Substitutions in a minibinder against a Poribacteria sorting domain protein

The target was the secretion system C-terminal sorting domain-containing protein from Poribacteria bacterium.

Target sequence: MGLFYERLLAQTQLLANYPNPFNSETWIPFKLAQDSIVTARIYDVTGKQIRIIELGHIAAGNYVESSKAIYWDGRTQDGEQVSSGTYFYQIEAGDYTETRKMVILK

Starting binder sequence: MKEALKVGLELIKQMIEIDESDGDVSARHTKKDLKLLMKALKYVAPEEDYKKYKSLYEKGGFMGMAGILPLELNKKYEKVLEKEVKKAEQ

Computed backbone of the complex, before any changes:
């Protein structure tokens, strides 16, 4: 097995949010290859951060089920509902960063 | 410099793709990768354009540079970086 195969098996991975599109709330699943300090951030289309969700130091594992995935209620850091449109969610786990797109339809 | 050009090109392509794709796409990088893009941009861009990128990077890192506002600038420098990578390889 080559480096490509080994790298895929050991990699932290941000997964698609569900539901997507969503009206009011969504879950952001991820897999964590190593114990890490994990932070999730939500951005609007201009690249402005509108929410931060700090998970702190968490153990390696699969955070996919709704009881474990990152939860977002569609609100900014100030508690305001966001409008319909495209948003981005990002995970930072140690040095690793991954960003994906999601859609709100109200 | 060759590494910075190649890594930078790959990353700027992801910045464009994440804005323009209607599909399920992701962009992934390390902090080193983002610094390599900045090194490549300093090498290829006139000071005026580099200052724009530096401001975006300082305000929001990856997403500051990948937002819709710098999209046309990113497309310009994707082409520039493609040329420079080809030059560096042959």
């Amino acid at each position: 097995m080559g480096l490509f195969y080994e790298r895929l098996l050991a990699q932290t991975q941000l997964l698609a949010n569900y539901p997507n599109p969503f009206n009011s709330e969504t879950w952001i699943p991820f897999k964590l290859a190593q114990d890490s300090i994990v932070t999730a951030r939500i951005y609007d289309v201009t690249g402005k951060q509108i929410r931060i969700i700090e998970l702190g130091h968490i153990a390696a594992g699969n955070y996919v089920e709704s009881s474990k995935a990152i939860y977002w209620d569609g609100r900014t850091q100030d508690g305001e509902q966001v409008s319909s449109g495209t948003y981005f969610y990002q995970i930072e786990a140690g040095d690793y960063t991954e960003t994906r797109k999601m859609v709100i339809l109200k | 410099m060759k590494e910075a050009l190649k890594v930078g090109l790959e990353l700027i392509k992801q910045m464009i793709e994440i804005d323009e794709s209607d599909g399920d796409v992701s962009a992934r990088h390390t902090k080193k990768d983002l610094k390599l893009l900045m090194k490549a941009l300093k090498y290829v861009a006139p000071e005026e354009d580099y200052k724009k990128y530096k401001s975006l990077y300082e305000k929001g890192g990856f997403m500051g540079m990948a937002g819709i506002l710098p999209l046309e600038l990113n497309k310009k420098y994707e082409k520039v970086l493609e040329k420079e990578v080809k030059k560096a390889e042959q």

All structures and binding effects described here were predicted by computation, and experiments might show otherwise.

Trial 1. The Asp24Gln/Ile68Leu variant's predicted grip on the target was looser than that of the starting design, which remained the reference (the best design so far, on which each trial was built). Binder loop residue Asp24 had formed a salt bridge with target Arg100, whereas the neutral glutamine hardly reached it. In another loop, Leu68 kept the main-chain hydrogen bond to target Val45 and added packing there, while binder Met63 lost contact with target Thr99. Removing the charge pair was a plausible cause, although neither substitution was tested alone.

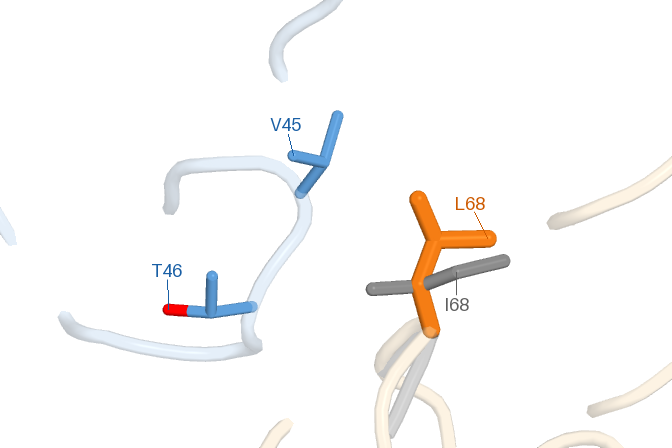
Ile68Leu is shown with target Val45 and Thr46, with the old side chain in gray, the new one in orange and target residues in blue. These views use one predicted model apiece and draw its polar contacts as dashes; the description keeps to bonds found in a majority of the models.

Trial 2. Carrying Glu20Tyr and Ala27Val, the binder was predicted to attach less firmly. Glu20, in its first helix, had only grazed target Lys101, and the tyrosine found no lasting contact. In the binder's strand, Val27 preserved alanine's main-chain hydrogen bond with target Thr99. Binder Leu69 gained contact with target Thr46, but binder Ile18 lost its packing against target Arg100, and binder Asp19 its backbone hydrogen bond to target Lys101. These losses suggested a shift of the first helix.

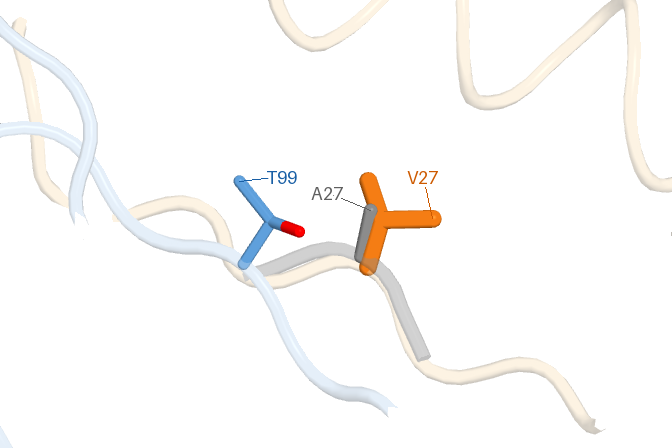
Ala27Val is shown with target Thr99.

Trial 3. Arg28Glu with Phe62Glu seemed to diminish predicted affinity greatly. In the reference, binder strand residue Arg28 lay against target Tyr96 and Glu98, forming a salt bridge with the latter, and Phe62 in the binder's fourth helix rested on target Thr99. The variant could not be placed reliably on the target. Charge repulsion from Glu98, loss of aromatic packing, or both could have been responsible.

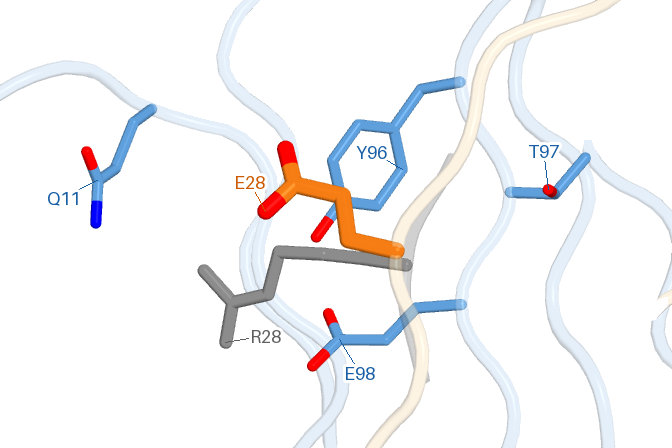
Arg28Glu is shown with target Gln11, Tyr96, Thr97 and Glu98.

Trial 4. With Ala27Val and Arg28Gln in its strand, the binder was expected to bind worse. Val27 retained the backbone pairing with target Thr99, and Gln28 still lay against target Tyr96 and Glu98, but the salt bridge was gone. Binder Lys31 gained packing against target Glu92. As in trial 2, binder Ile18 lost contact with target Arg100, suggesting that the branched valine disturbed the neighboring fit, although its effect could not be separated from that of the lost charge.

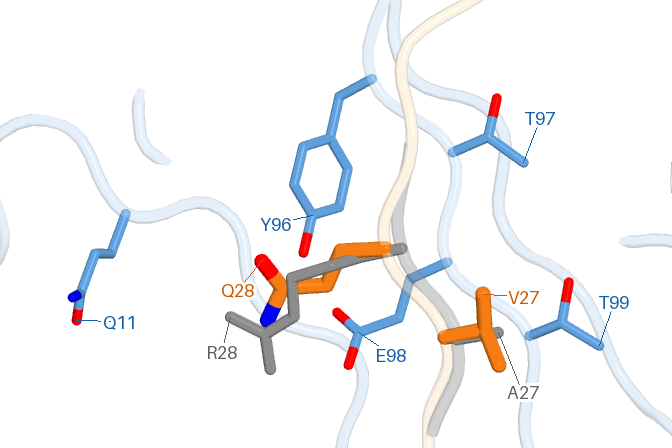
Arg28Gln and Ala27Val are shown with target Tyr96, Thr97, Glu98 and Thr99.

Trial 5. The Val25Tyr/Met63Phe variant's modelled grip was far looser than the reference's. Binder loop residue Val25 had only skimmed target Thr99, Arg100 and Lys101, whereas Met63 in the fourth helix had nestled among target Tyr43, Gly47, Phe88 and Thr99. No dependable bound arrangement emerged. A rigid ring may have fitted poorly where flexible methionine could adapt, but the bulk added at position 25 was also a possible cause.

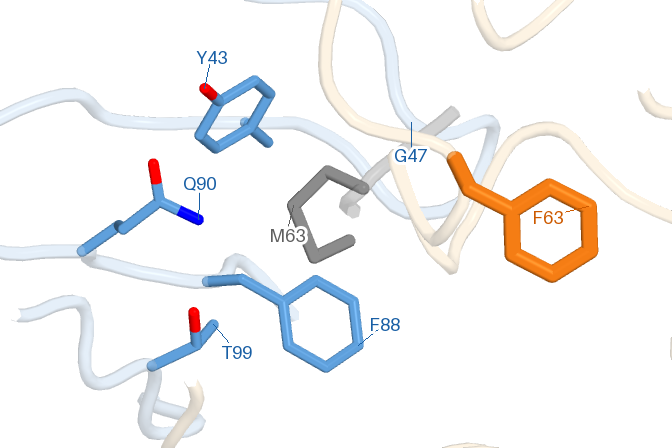
Met63Phe is shown with target Tyr43, Gly47, Phe88, Gln90 and Thr99, with the variant superimposed on the reference's pose.

Trial 6. Carrying Gly64Ser, the binder was predicted to attach much less firmly. Glycine and serine alike made only marginal contact with target Gly47 from the fourth helix. Elsewhere, binder Thr30 lost its packing against target Asp95, binder Lys31 lost a backbone hydrogen bond to the same residue, and binder Ile68 no longer paired with target Val45. Even a small side chain may have displaced this helix and altered how the whole binder sat.

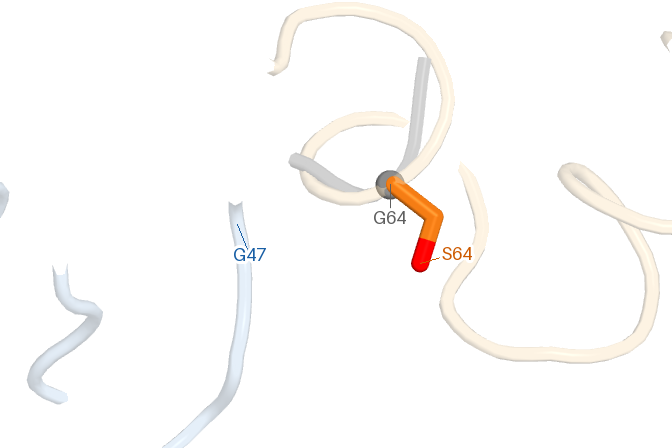
Gly64Ser is shown with target Gly47.

Trial 7. Ala27Asn appeared to reduce computed affinity sharply. Alanine had paired the binder's strand with target Thr99 through the main chain, and the variant had no well-defined position on the target. Since asparagine offers the same backbone groups, its larger, polar side chain was probably difficult to accommodate. Limited room would also fit the poorer results of both valine-containing variants.

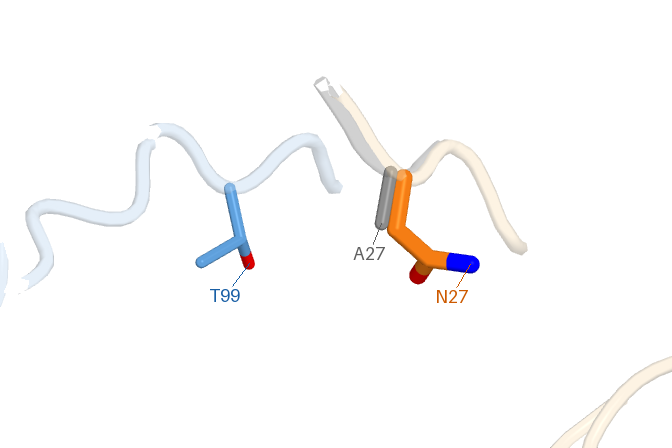
Ala27Asn is shown with target Thr99.

Trial 8. With Asp19Ser in place, the binder was expected to bind about as well as the reference, which was retained. This first-helix position gave up its backbone hydrogen bond to target Lys101 and kept only a glancing contact. Packing of binder Ile18 against target Arg100 and of binder Phe62 against target Thr99 also lapsed. The contacts did not explain why these losses cost so little, but the acidic side chain appeared dispensable.

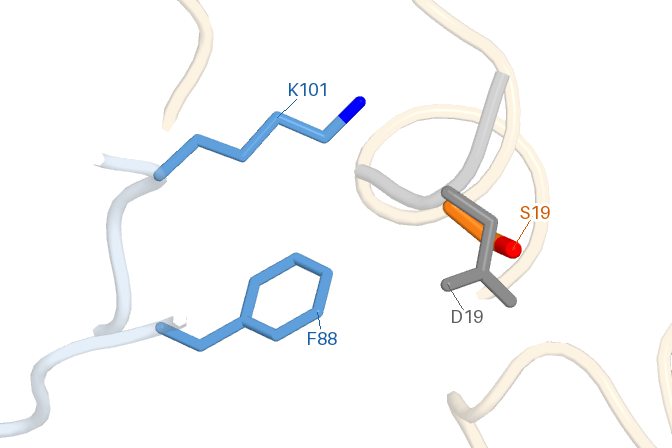
Asp19Ser is shown with target Phe88 and Lys101.

Trial 9. The Ile18Leu variant's predicted grip was tighter than before, and it became the reference. Like isoleucine, leucine reached from the first helix to target Phe88, Thr99 and Arg100 and made a backbone hydrogen bond to target Lys101. Binder Met63 lost contact with Thr99, so the contacts did not account for the gain. Leucine, equal in size but branched farther from the backbone, may have fitted this surface better or stabilized the helix.

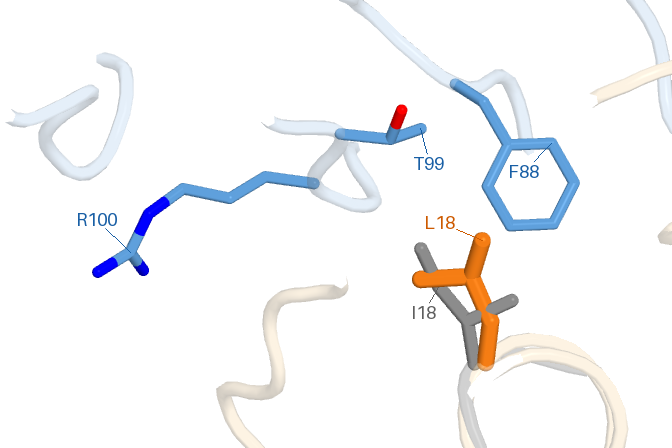
Ile18Leu is shown with target Phe88, Thr99 and Arg100.

Trial 10. Carrying Val7Ile and Asp19Arg in its first helix, the binder was predicted to attach about as firmly as the new reference, and neither substitution was kept. Position 7 had no persistent target contact in either form. Asp19 only brushed target Phe88 and Lys101 in this reference, whereas arginine lay against Phe88, hydrogen-bonded to the backbone of target Val45 and bonded to Lys101 through its own backbone. Binder Lys31 also gained packing against target Asp95. These gains may have been offset as binder Met63 left target Gly47 and binder Ile68 lost its main-chain bond with Val45.

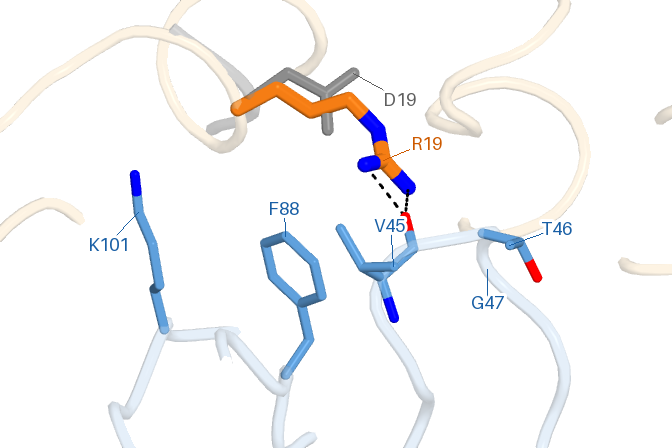
Asp19Arg is shown with target Val45, Thr46, Gly47, Phe88 and Lys101.

Trial 11. Arg28Thr with His29Asn seemed to lower predicted affinity substantially. In the binder's strand, Arg28 had spanned target Tyr96 and Glu98, while the shorter threonine reached only Glu98. Asn29 kept the main-chain pairing with target Thr97 and added hydrogen bonding to it, but lacked histidine's packing. New packing of binder Lys31 against target Glu92 and of binder Met63 against target Thr99 did not compensate. Coverage by the larger strand side chains may have mattered more than added polar bonds.

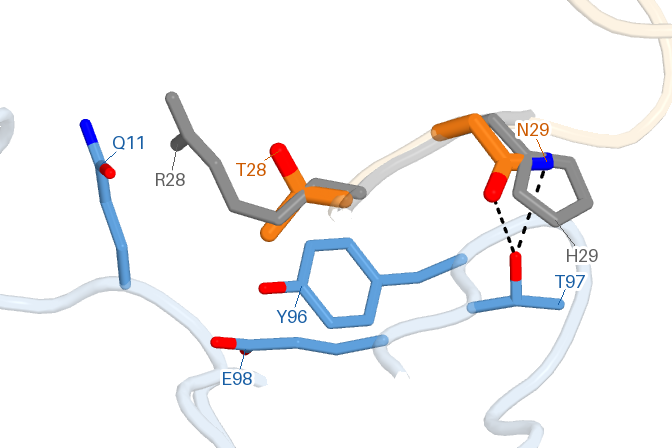
His29Asn and Arg28Thr are shown with target Gln11, Tyr96, Thr97 and Glu98.

Trial 12. With Ala27Asp in place, the binder was expected to bind far worse. No trustworthy complex was obtained, leaving the fate of the strand's pairing with target Thr99 unknown. Burying a charge could have added a penalty, but crowding was the simplest inference covering valine, asparagine and aspartate together.

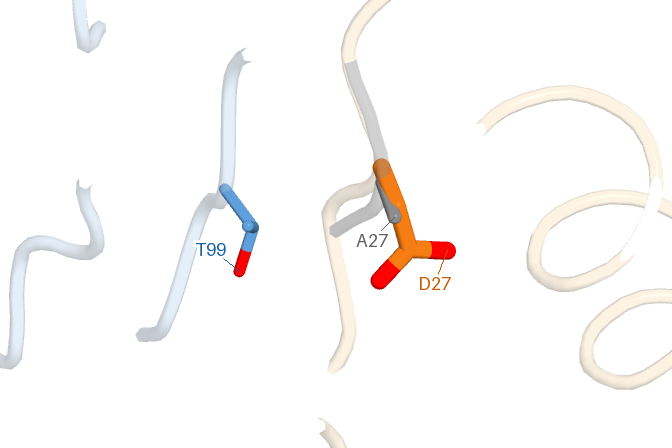
Ala27Asp is shown with target Thr99.

Trial 13. The Leu18Lys/Lys31Arg variant's computed grip was much looser than the reference's. Binder Leu18 had rested against target Phe88, Thr99 and Arg100, and Lys31 in the second helix had made a backbone hydrogen bond to target Asp95. The variant's placement was too uncertain to assign contacts. A positive charge in place of hydrophobic packing, close to Arg100, was a likely liability, although a contribution from Lys31Arg could not be excluded.

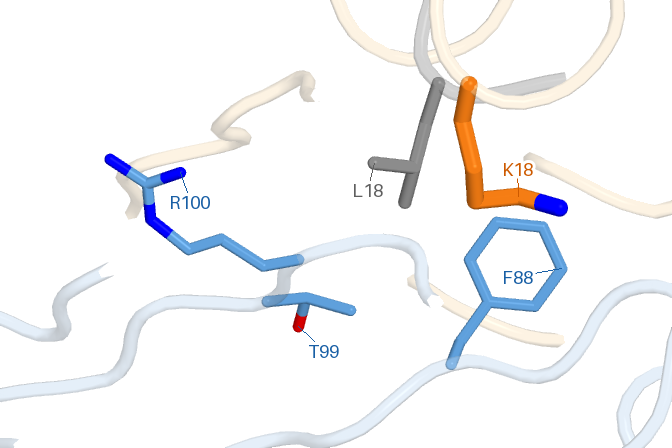
Leu18Lys is shown with target Phe88, Thr99 and Arg100.

Trial 14. Carrying His29Lys, the binder was predicted to attach far less firmly. Histidine had both packed against target Thr97 and paired with its backbone, whereas the lysine variant adopted no convincing binding mode. Together with trial 11, this suggested that the flat ring supplied a fit that neither a small amide nor a flexible, charged chain reproduced.

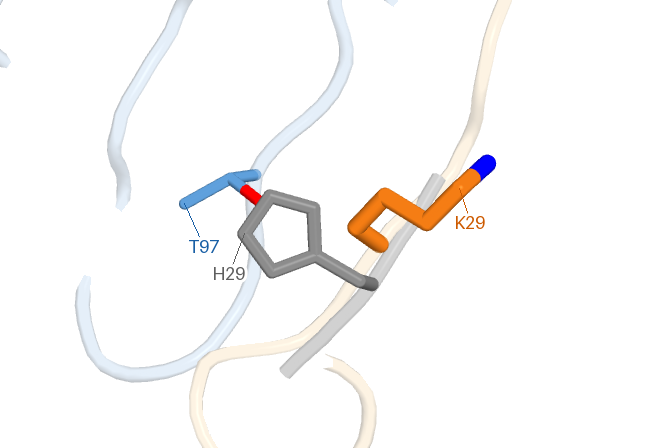
His29Lys is shown with target Thr97.

Trial 15. Leu18Tyr appeared to diminish modelled affinity severely. Leucine had fitted against target Phe88, Thr99 and Arg100, but with tyrosine the binder could not be positioned with any certainty. Considered alongside isoleucine and lysine, the result implied that this site suited a medium-sized aliphatic side chain and poorly tolerated added bulk or polarity.

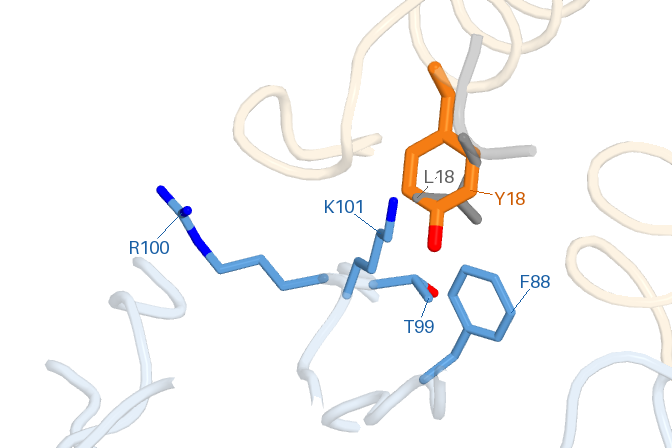
Leu18Tyr is shown with target Phe88, Thr99, Arg100 and Lys101.

Trial 16. With Asp19Val and Leu69Asn in place, the binder was expected to bind better, and this variant became the reference. Where Asp19 had only brushed target Phe88 and Lys101, Val19 made a backbone hydrogen bond to Lys101. Binder loop residue Leu69 had leaned on target Thr46, which asparagine scarcely reached, and binder Lys31 regained its main-chain pairing with target Asp95. A nonpolar residue near Phe88 or a more polar loop may have improved the seating, but neither substitution could be credited alone.

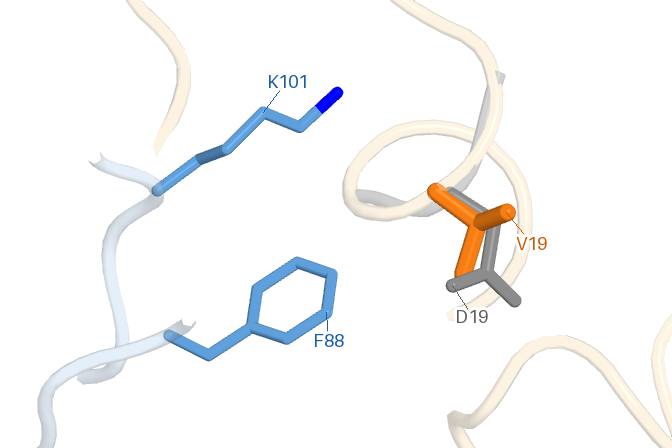
Asp19Val is shown with target Phe88 and Lys101.

The best design overall combined Ile18Leu, Asp19Val and Leu69Asn. It was predicted to bind far better than the starting design, and its interface was modelled with confidence.

Final binder sequence: MKEALKVGLELIKQMIELVESDGDVSARHTKKDLKLLMKALKYVAPEEDYKKYKSLYEKGGFMGMAGINPLELNKKYEKVLEKEVKKAEQ

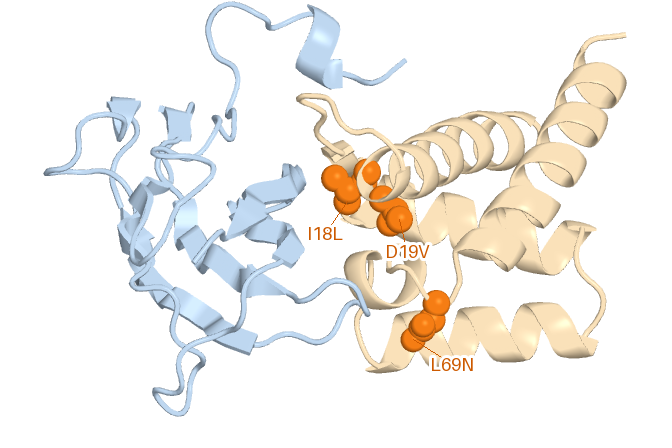
The whole final complex is shown with the target in pale blue, the binder in pale orange and the side chains that differ from the start as orange spheres.

The predictions favored a binder that paired its backbone with target Thr99, Thr97 and Asp95 through positions 27, 29 and 31. Along this stretch they preferred a small alanine at 27, a long, positive arginine at 28 against target Tyr96 and Glu98, and a histidine ring at 29. Hydrophobic packing around target Phe88 came from binder Leu18 and Met63, and binder Asp24 and Lys31 formed salt bridges with target Arg100 and Glu92, respectively. Positions 24, 28, 31, 62 and 63 were changed only in combinations, so their individual requirements were less certain. Position 19 was permissive, with valine present in the best design.

The predictions disfavored enlarging binder Ala27 or Gly64, placing a charged or aromatic residue at 18, and replacing His29. Variants that removed the charge at 24, removed or reversed it at 28, or replaced Phe62 or Met63 also fared worse. Additional hydrogen bonds did not by themselves ensure better predicted binding, which appeared to depend more on a closely fitting strand with well-sized hydrophobic side chains beside it.